Nanobody variants against a halobacterial DUF3006 protein

The target is a DUF3006 domain-containing protein from Halobacteria.

Target sequence: MIDDGTYTAVLDRFEDDLAVLLVEGEEDLVGELVVEREELPEDGQHVDAVVTVVVEDGELDDVWYEEAETDERKESVQSRFDRLSERPPSDDDEEV

Starting nanobody, numbered sequentially rather than by an antibody scheme: QVQLVETGGGLVQPGGSLRLSCTASGFTVSDAAMNWVRQAPGKGLEWLSGIGFRSDRTYYADSVKGRFTISRDNAKNTLYLQMNSLQPDDTAVYFCAKPKSIKIIFFGDSGNLDYWGQGTQVTVSS

In silico complex, binder last:
Amino acid sequence: MIDDGTYTAVLDRFEDDLAVLLVEGEEDLVGELVVEREELPEDGQHVDAVVTVVVEDGELDDVWYEEAETDERKESVQSRFDRLSERPPSDDDEEV
Amino acid sequence: QVQLVETGGGLVQPGGSLRLSCTASGFTVSDAAMNWVRQAPGKGLEWLSGIGFRSDRTYYADSVKGRFTISRDNAKNTLYLQMNSLQPDDTAVYFCAKPKSIKIIFFGDSGNLDYWGQGTQVTVSS
Repeated sequence: MIDDGTYTAVLDRFEDDLAVLLVEGEEDLVGELVVEREELPEDGQHVDAVVTVVVEDGELDDVWYEEAETDERKESVQSRFDRLSERPPSDDDEEV
Repeated sequence: QVQLVETGGGLVQPGGSLRLSCTASGFTVSDAAMNWVRQAPGKGLEWLSGIGFRSDRTYYADSVKGRFTISRDNAKNTLYLQMNSLQPDDTAVYFCAKPKSIKIIFFGDSGNLDYWGQGTQVTVSS
């Protein structure tokens, strides 16, 4: 059973008509949401978009785009190019 | 029909290694968030590791991080768990599992997993 709640998520990629959101917890990623593109606000239909999602009964109940957080994260990434010291154990080898 | 079958369990000494396999049928293993969960004798379910939908992104419980590695081989439609530095506390029945839907998965929580294999016994004893 998926815990109901409000979460911060980041659009990681598109798979055909689907968008894969990575759900963030306190210290690390805690899950994934796979939704149709059109379920996202138009402003948040791009890779690296930061959204707030509400999960209810294992489904996406609400979502809104976090423009300020998205812009802040993009600026932070571009001002730092030392990705080797922060490389996760996954296959994240590219700038997004 | 979705089916998951775990193999590779057995008896090992402390410090030893095993690789568990989970062969999937009725779906493509890359099209699901796949998970490993264990149940020690007399205990509840403990989520161990997950691998994301159509990706190589992996997730681990703190209890196994650094010792266990999840992977999958899409050509064989098989999920793996490589377990190193095994200790007696790792003794358990190990399951692979997936949610019914690809839409929502919270790694670290076995409660959203709907399809389970029969499990394979791992016993770590000197």

Every structure and binding outcome here is a prediction, with no experimental measurement behind it.

Trial 1 mutates asparagine 112 to phenylalanine in the binder's CDR3 and is predicted to be neutral. Asn112 rests against target Met1, whereas the phenylalanine finds no lasting partner, so its added hydrophobic surface appears to go unused. The starting design remains the incumbent, the best design so far.

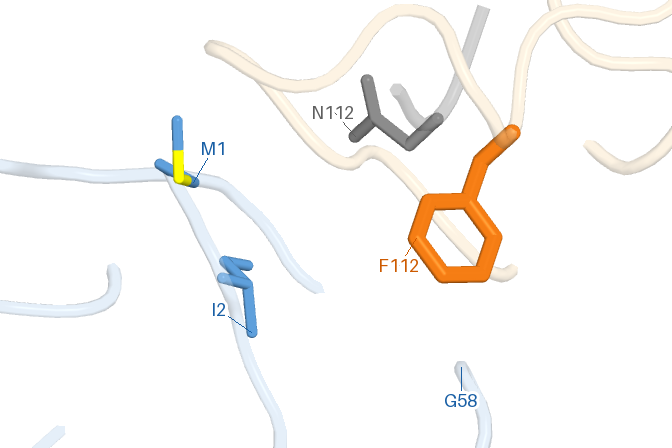
Asparagine 112 to phenylalanine, with the old side chain gray, the new one orange, and target Met1, Ile2 and Gly58 blue. Only one of the repeated predictions is pictured each time, with dashes for its possible hydrogen bonds; the description keeps to bonds found in a majority of the models.

Trial 2, lysine 103 to isoleucine in CDR3, ranks about level with the incumbent. Both residues form a backbone hydrogen bond with Val34 in a target strand, an interaction that needs no particular side chain. Binder Arg54 loses its salt bridge to target Glu15 at no apparent net cost. Lysine stays.

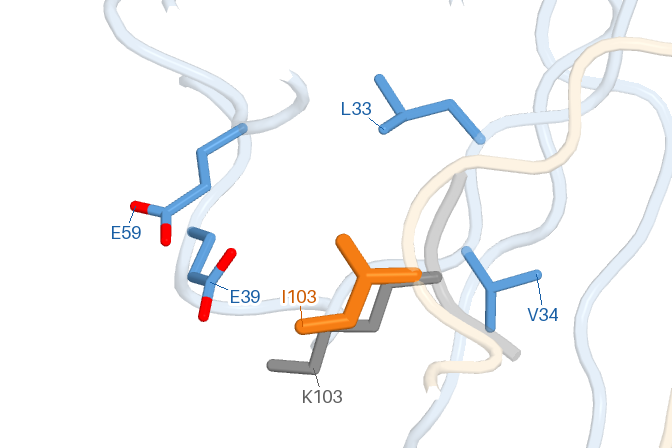
Lysine 103 to isoleucine, beside target Leu33, Val34, Glu39 and Glu59.

In trial 3, isoleucine 105 to proline in CDR3 ranks worse and is dropped. Ile105 pairs its backbone with that of target Glu32, but the proline variant cannot be placed reliably on the target. Proline has no amide hydrogen and restricts the backbone, so it probably disrupts this strand-like pairing.

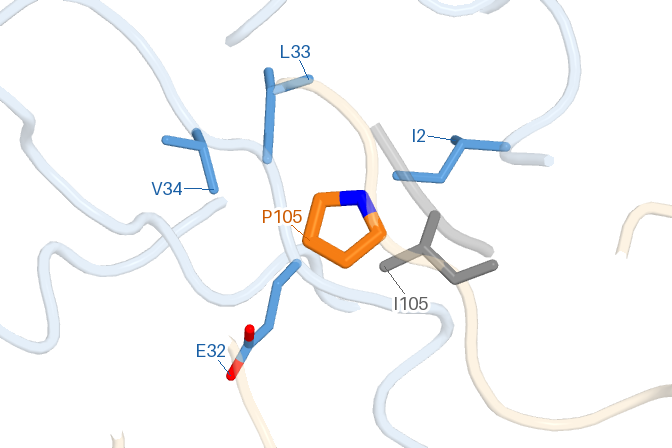
Isoleucine 105 to proline, with target Ile2, Glu32, Leu33 and Val34.

Trial 4 changes glycine 52 to tyrosine in CDR2, and predicted binding is weaker. Gly52 only grazes target Glu32, and with tyrosine no dependable complex emerges. A likely explanation is that the ring needs more room than this spot offers. Glycine is retained.

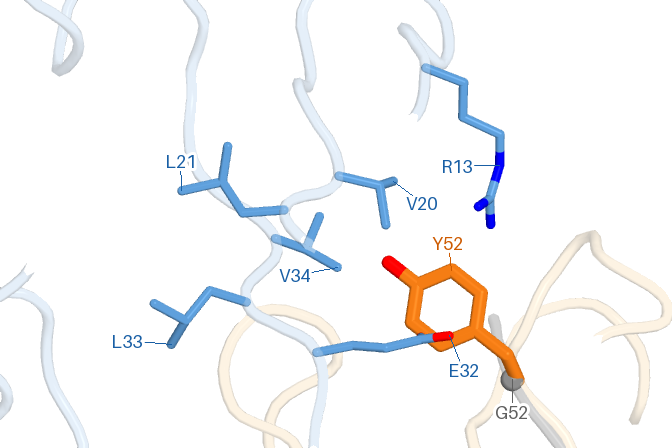
Glycine 52 to tyrosine, laid onto the earlier design's pose, near target Arg13, Val20, Glu32 and Val34.

Trial 5, phenylalanine 106 to arginine in CDR3, leaves the ranking essentially unchanged. Phe106 lies against a hydrophobic patch formed by target Ile2, Tyr7, Val23 and Val30. Arginine keeps only the Ile2 contact, and binder Phe53 loses its backbone hydrogen bond to target Glu32. The contacts do not explain why these losses are tolerated here. The incumbent stands.

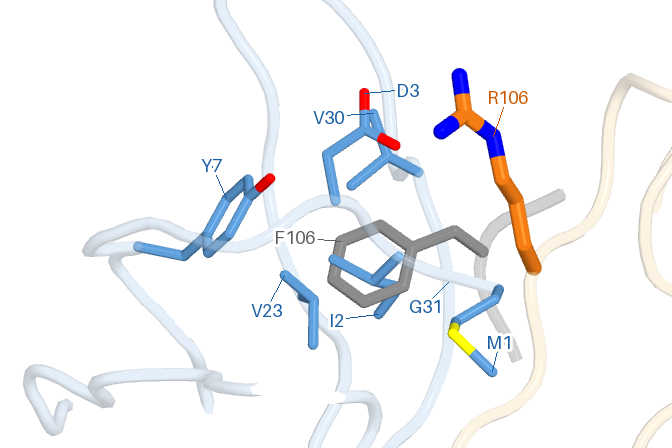
Phenylalanine 106 to arginine, among target Ile2, Asp3, Tyr7, Val23 and Val30.

Trial 6 takes lysine 103 to arginine and is predicted to be beneficial. The backbone bond to target Val34 persists, while binder Arg54 loses its salt bridge to target Glu15. Neither observation accounts for the gain, though arginine's broad, charged tip may suit the acidic surroundings. The Arg103 variant becomes the incumbent.

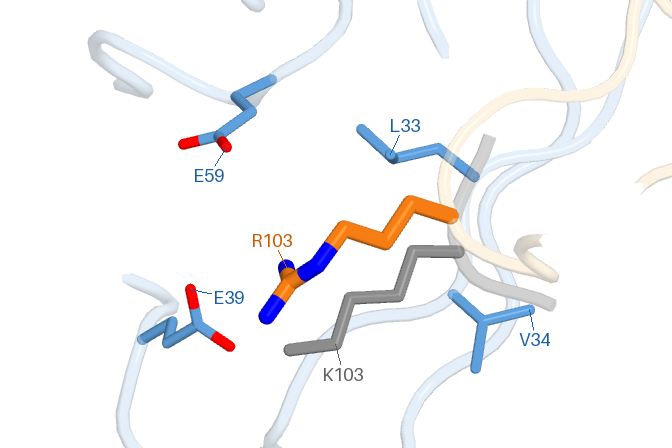
Lysine 103 to arginine, beside target Leu33, Val34, Glu39 and Glu59.

Trial 7, tyrosine 59 to histidine in CDR2, is expected to reduce affinity. Tyr59 hydrogen-bonds to target Glu32, which the shorter histidine hardly reaches. Binder Phe53 also loses contact with target Val20, and binder Arg57 comes close to the like charge of target Arg13. The reach of the tyrosine hydroxyl seems to matter, and Tyr59 stays.

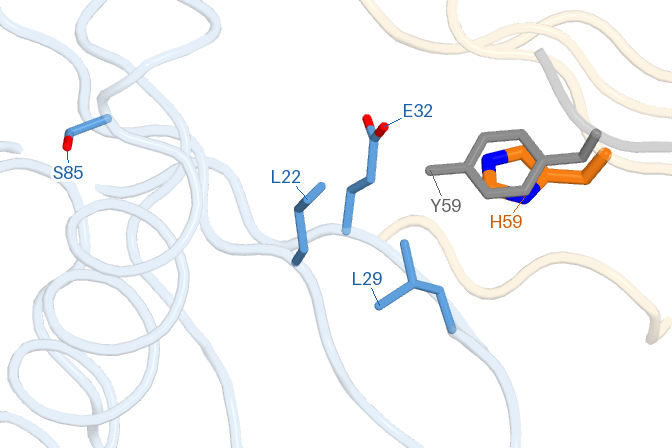
Tyrosine 59 to histidine, with target Leu22, Leu29, Glu32 and Ser85.

In trial 8, isoleucine 105 to arginine ranks far worse and is discarded. The incumbent has a main-chain bond from this position to target Glu32, while the variant has no trustworthy bound arrangement. Arginine can make the same backbone bonds as isoleucine, so the trouble presumably lies in its long, charged side chain, even with a glutamate nearby.

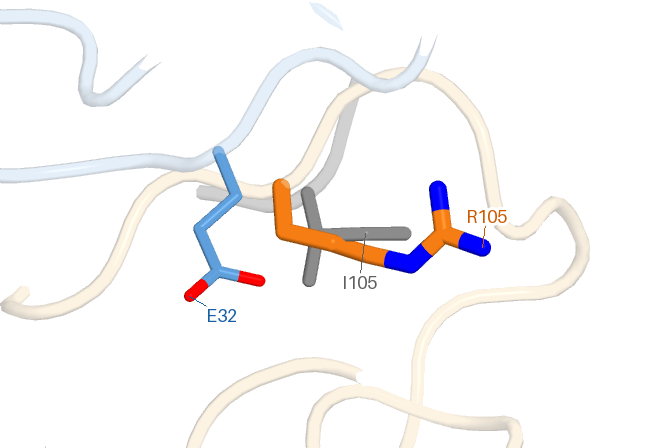
Isoleucine 105 to arginine, next to target Glu32.

Trial 9 changes isoleucine 105 to valine, and predicted binding is stronger. The backbone bond to target Glu32 is present before and after, so no new contact explains the improvement. Valine keeps the beta branching that favors an extended strand, and being a carbon smaller it may fit more easily. Val105 joins Arg103 in the incumbent.

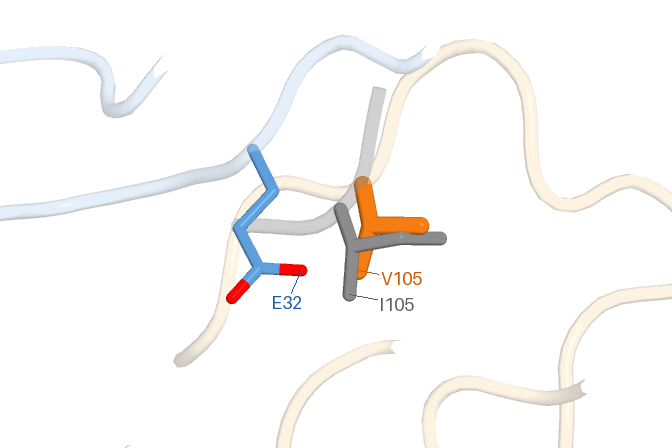
Isoleucine 105 to valine, next to target Glu32.

Trial 10, glycine 52 to asparagine, is predicted to be deleterious. Where glycine only brushes target Glu32, asparagine presses against it and adds a hydrogen bond, while binder Asn112 loses contact with target Ile2. Together with the tyrosine result, this suggests that glycine's small size or backbone freedom is worth more than an added bond. The mutation is not kept.

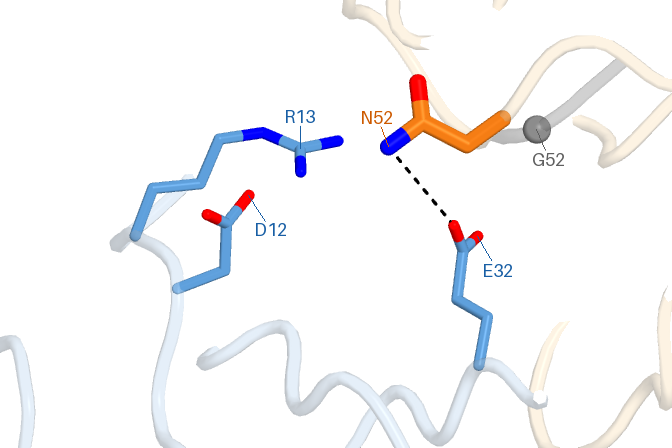
Glycine 52 to asparagine, near target Asp12, Arg13 and Glu32.

With tyrosine 59 to asparagine in trial 11, predicted binding is much weaker. Tyr59 leans on target Leu29 and hydrogen-bonds to Glu32, whereas the variant's placement is too uncertain to assign contacts. Asparagine is polar, but it probably lacks both the length and the ring surface to do tyrosine's work. The incumbent is unchanged.

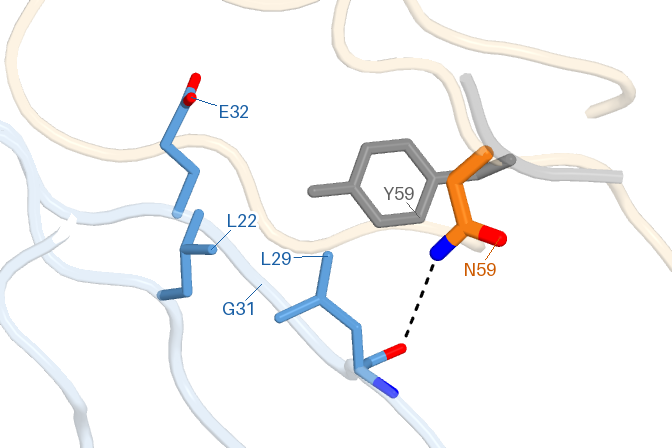
Tyrosine 59 to asparagine, with target Leu22, Leu29, Gly31 and Glu32.

Trial 12 mutates arginine 103 to threonine and ranks worse. In the current incumbent, Arg103 makes a salt bridge with Glu39 in a target helix as well as its backbone bond to target Val34. Threonine preserves only the backbone bond. Losing the charge pair is a plausible cause, and it fits the earlier tie between lysine and isoleucine, neither of which shows that bridge. Arginine stays.

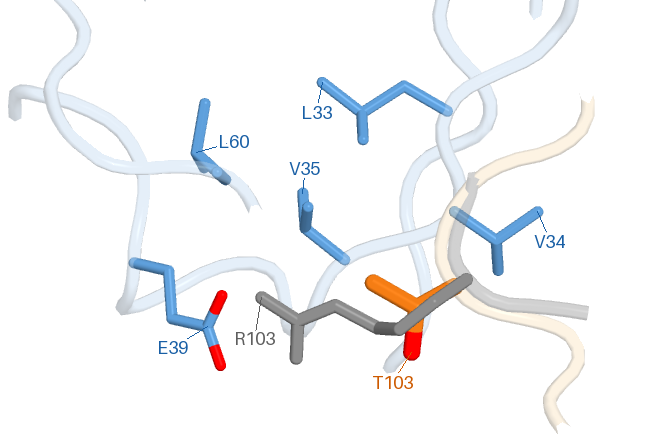
Arginine 103 to threonine, beside target Leu33, Val34, Val35, Glu39 and Leu60.

Trial 13, serine 110 to isoleucine in CDR3, is expected to enhance affinity. Neither residue touches the target consistently, so the contacts offer no explanation. An effect on the loop's own shape is possible but speculative. Ile110 is carried forward with Arg103 and Val105.

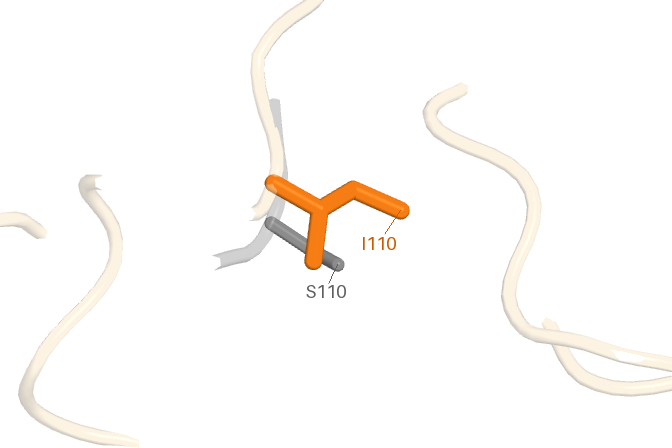
Serine 110 to isoleucine, with no target residue close enough to be drawn.

Trial 14 repeats phenylalanine 106 to arginine on the updated incumbent, where it ranks far worse. Arginine gives up target Tyr7, Val23 and Val30, keeps Ile2, and gains contact with Met1 and a salt bridge to Asp3. Binder Ile104 trades target Leu60 for Gly58. The new charge pair apparently cannot repay the lost hydrophobic contact, and the mutation is rejected. Its neutral result in trial 5 shows that a mutation's effect can depend on the surrounding sequence.

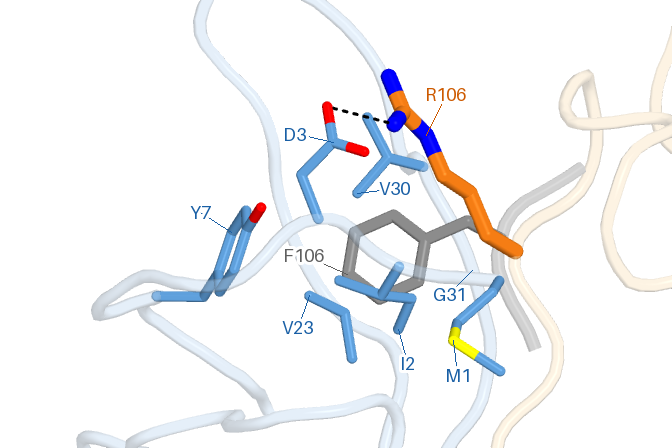
Phenylalanine 106 to arginine, among target Met1, Ile2, Asp3, Tyr7, Val23 and Val30.

In trial 15, phenylalanine 106 to isoleucine ranks better. Isoleucine holds on to target Ile2 and Val23 but no longer reaches Tyr7 or Val30, so broader contact is not the explanation. It may cover enough of the hydrophobic patch while its beta branching supports the extended CDR3 backbone. Ile106 enters the incumbent.

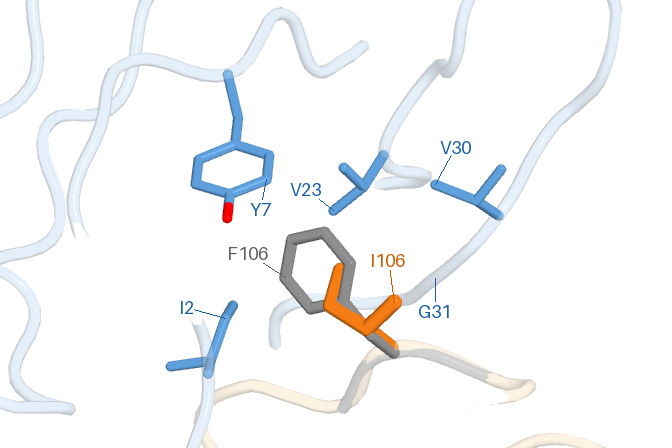
Phenylalanine 106 to isoleucine, among target Ile2, Tyr7, Val23, Val30 and Gly31.

Trial 16, phenylalanine 53 to glutamine in CDR2, is predicted to be strongly deleterious. Phe53 nestles among target Glu15, Leu18, Val20 and Val34 and makes backbone hydrogen bonds to Arg13 and Glu32. Glutamine merely skims Glu32 and Val34. Binder Ile102 also loses target Val34, and binder Ile104 loses target Glu59 and Leu60.

New hydrogen bonds link binder Arg54 to target Arg13 and binder Ser55 to target Glu32, but binder Asp109 approaches the like charge of target Asp3. The ring appears to be an anchor on this largely nonpolar strand surface, helping to seat CDR3 as well. Phe53 is retained.

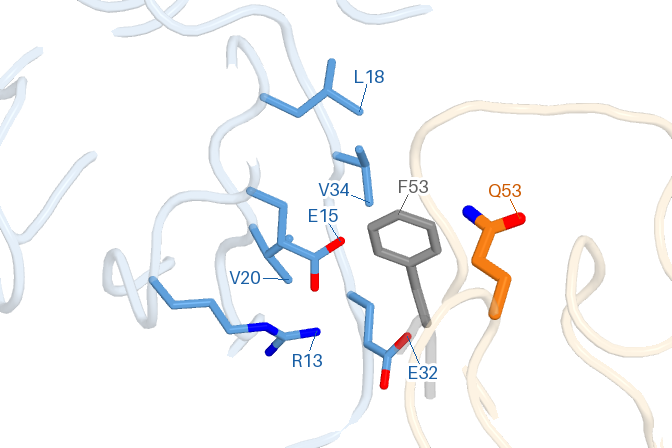
Phenylalanine 53 to glutamine, with target Arg13, Glu15, Leu18, Val20, Glu32 and Val34.

Trial 17 changes valine 105 to asparagine and is expected to reduce affinity sharply. The backbone bond to target Glu32 survives, but binder Tyr59, Ile102 and Ile104 lose their respective contacts with target Leu29, Val34 and Leu60. Binder Arg57 also draws near the positive target Arg13. Asparagine is polar and a poor strand former, so it may unsettle the segment that aligns the wider interface. Valine stays.

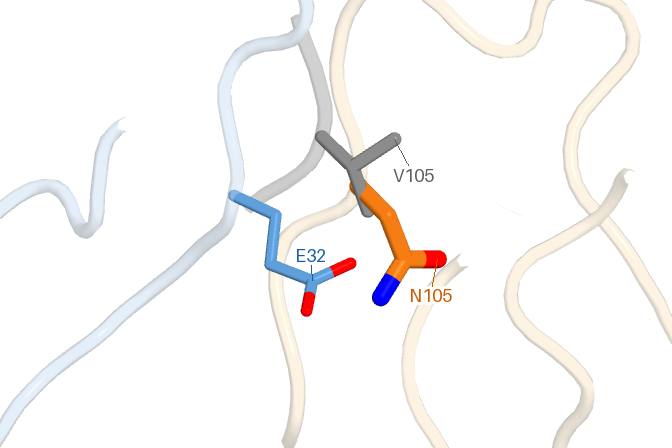
Valine 105 to asparagine, next to target Glu32.

In trial 18, phenylalanine 107 to threonine in CDR3 ranks far worse. Phe107 bonds backbone to backbone with target Val30 and lies over Gly31 and Glu32, while threonine has only a glancing contact with Val30. Binder Phe53 loses its bond to target Glu32, binder Arg103 loses its links to target Val34 and Glu39, and binder Arg57 again nears target Arg13. A flat ring can cover the space above a strand glycine, which threonine is probably too small to do. The mutation is dropped.

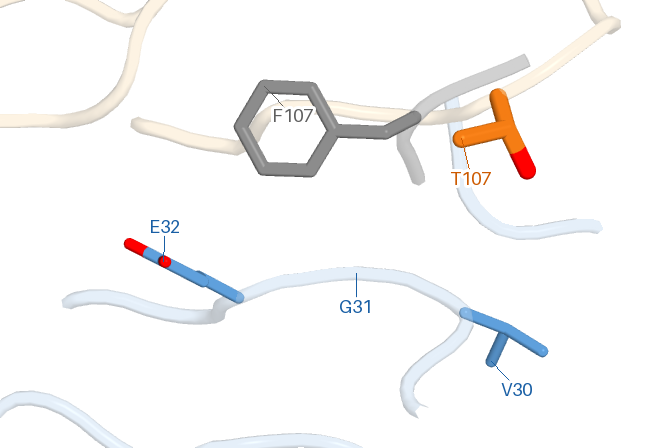
Phenylalanine 107 to threonine, beside target Val30, Gly31 and Glu32.

The best design overall is the incumbent from trial 15, which ranks far better than the start and has a confidently predicted interface. It carries lysine 103 to arginine, isoleucine 105 to valine, phenylalanine 106 to isoleucine and serine 110 to isoleucine, all in CDR3.

Final sequence: QVQLVETGGGLVQPGGSLRLSCTASGFTVSDAAMNWVRQAPGKGLEWLSGIGFRSDRTYYADSVKGRFTISRDNAKNTLYLQMNSLQPDDTAVYFCAKPKSIRIVIFGDIGNLDYWGQGTQVTVSS

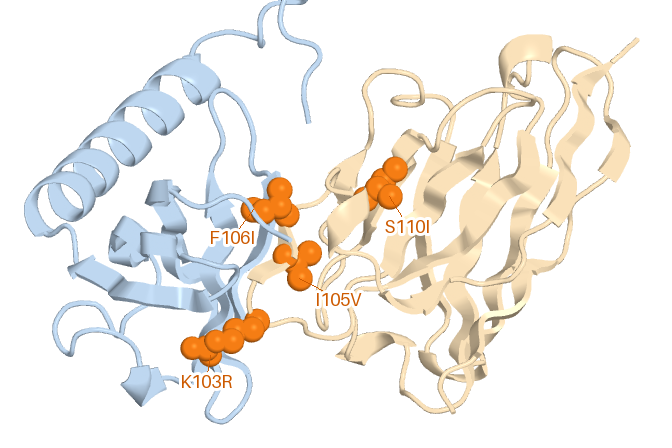
The whole final complex, with the target pale blue, the binder pale orange, and side chains that differ from the start as orange spheres.

For this target, the predictions favor a CDR3 that runs alongside a target strand, with binder positions 103, 105 and 107 making backbone bonds to target Val34, Glu32 and Val30. Arginine is preferred at 103, where it can reach target Glu39. Position 105 favors a compact, branched hydrophobic residue, with valine ahead of isoleucine. Isoleucine suits 106, against target Ile2 and Val23, and phenylalanine suits 107, over target Gly31. Binder Ile102 and Ile104 add hydrophobic contact but are not varied, and Ile110 helps for reasons the contacts do not reveal.

In CDR2, the predictions favor glycine at 52, phenylalanine at 53 against target Leu18, Val20 and Val34, and tyrosine at 59 spanning target Leu29 and Glu32. Binder Arg54 and Arg57, also not varied, pair with target Asp16 and Asp12.

The predictions argue against proline, arginine or asparagine at binder position 105, added bulk at 52, and smaller polar replacements for the rings at 53, 59 and 107. Although the target is acidic, extra positive charge is no general remedy, and arginine at 106 is neutral at best. The favored binder preserves strand pairing and hydrophobic fit, and places charge where it disturbs neither.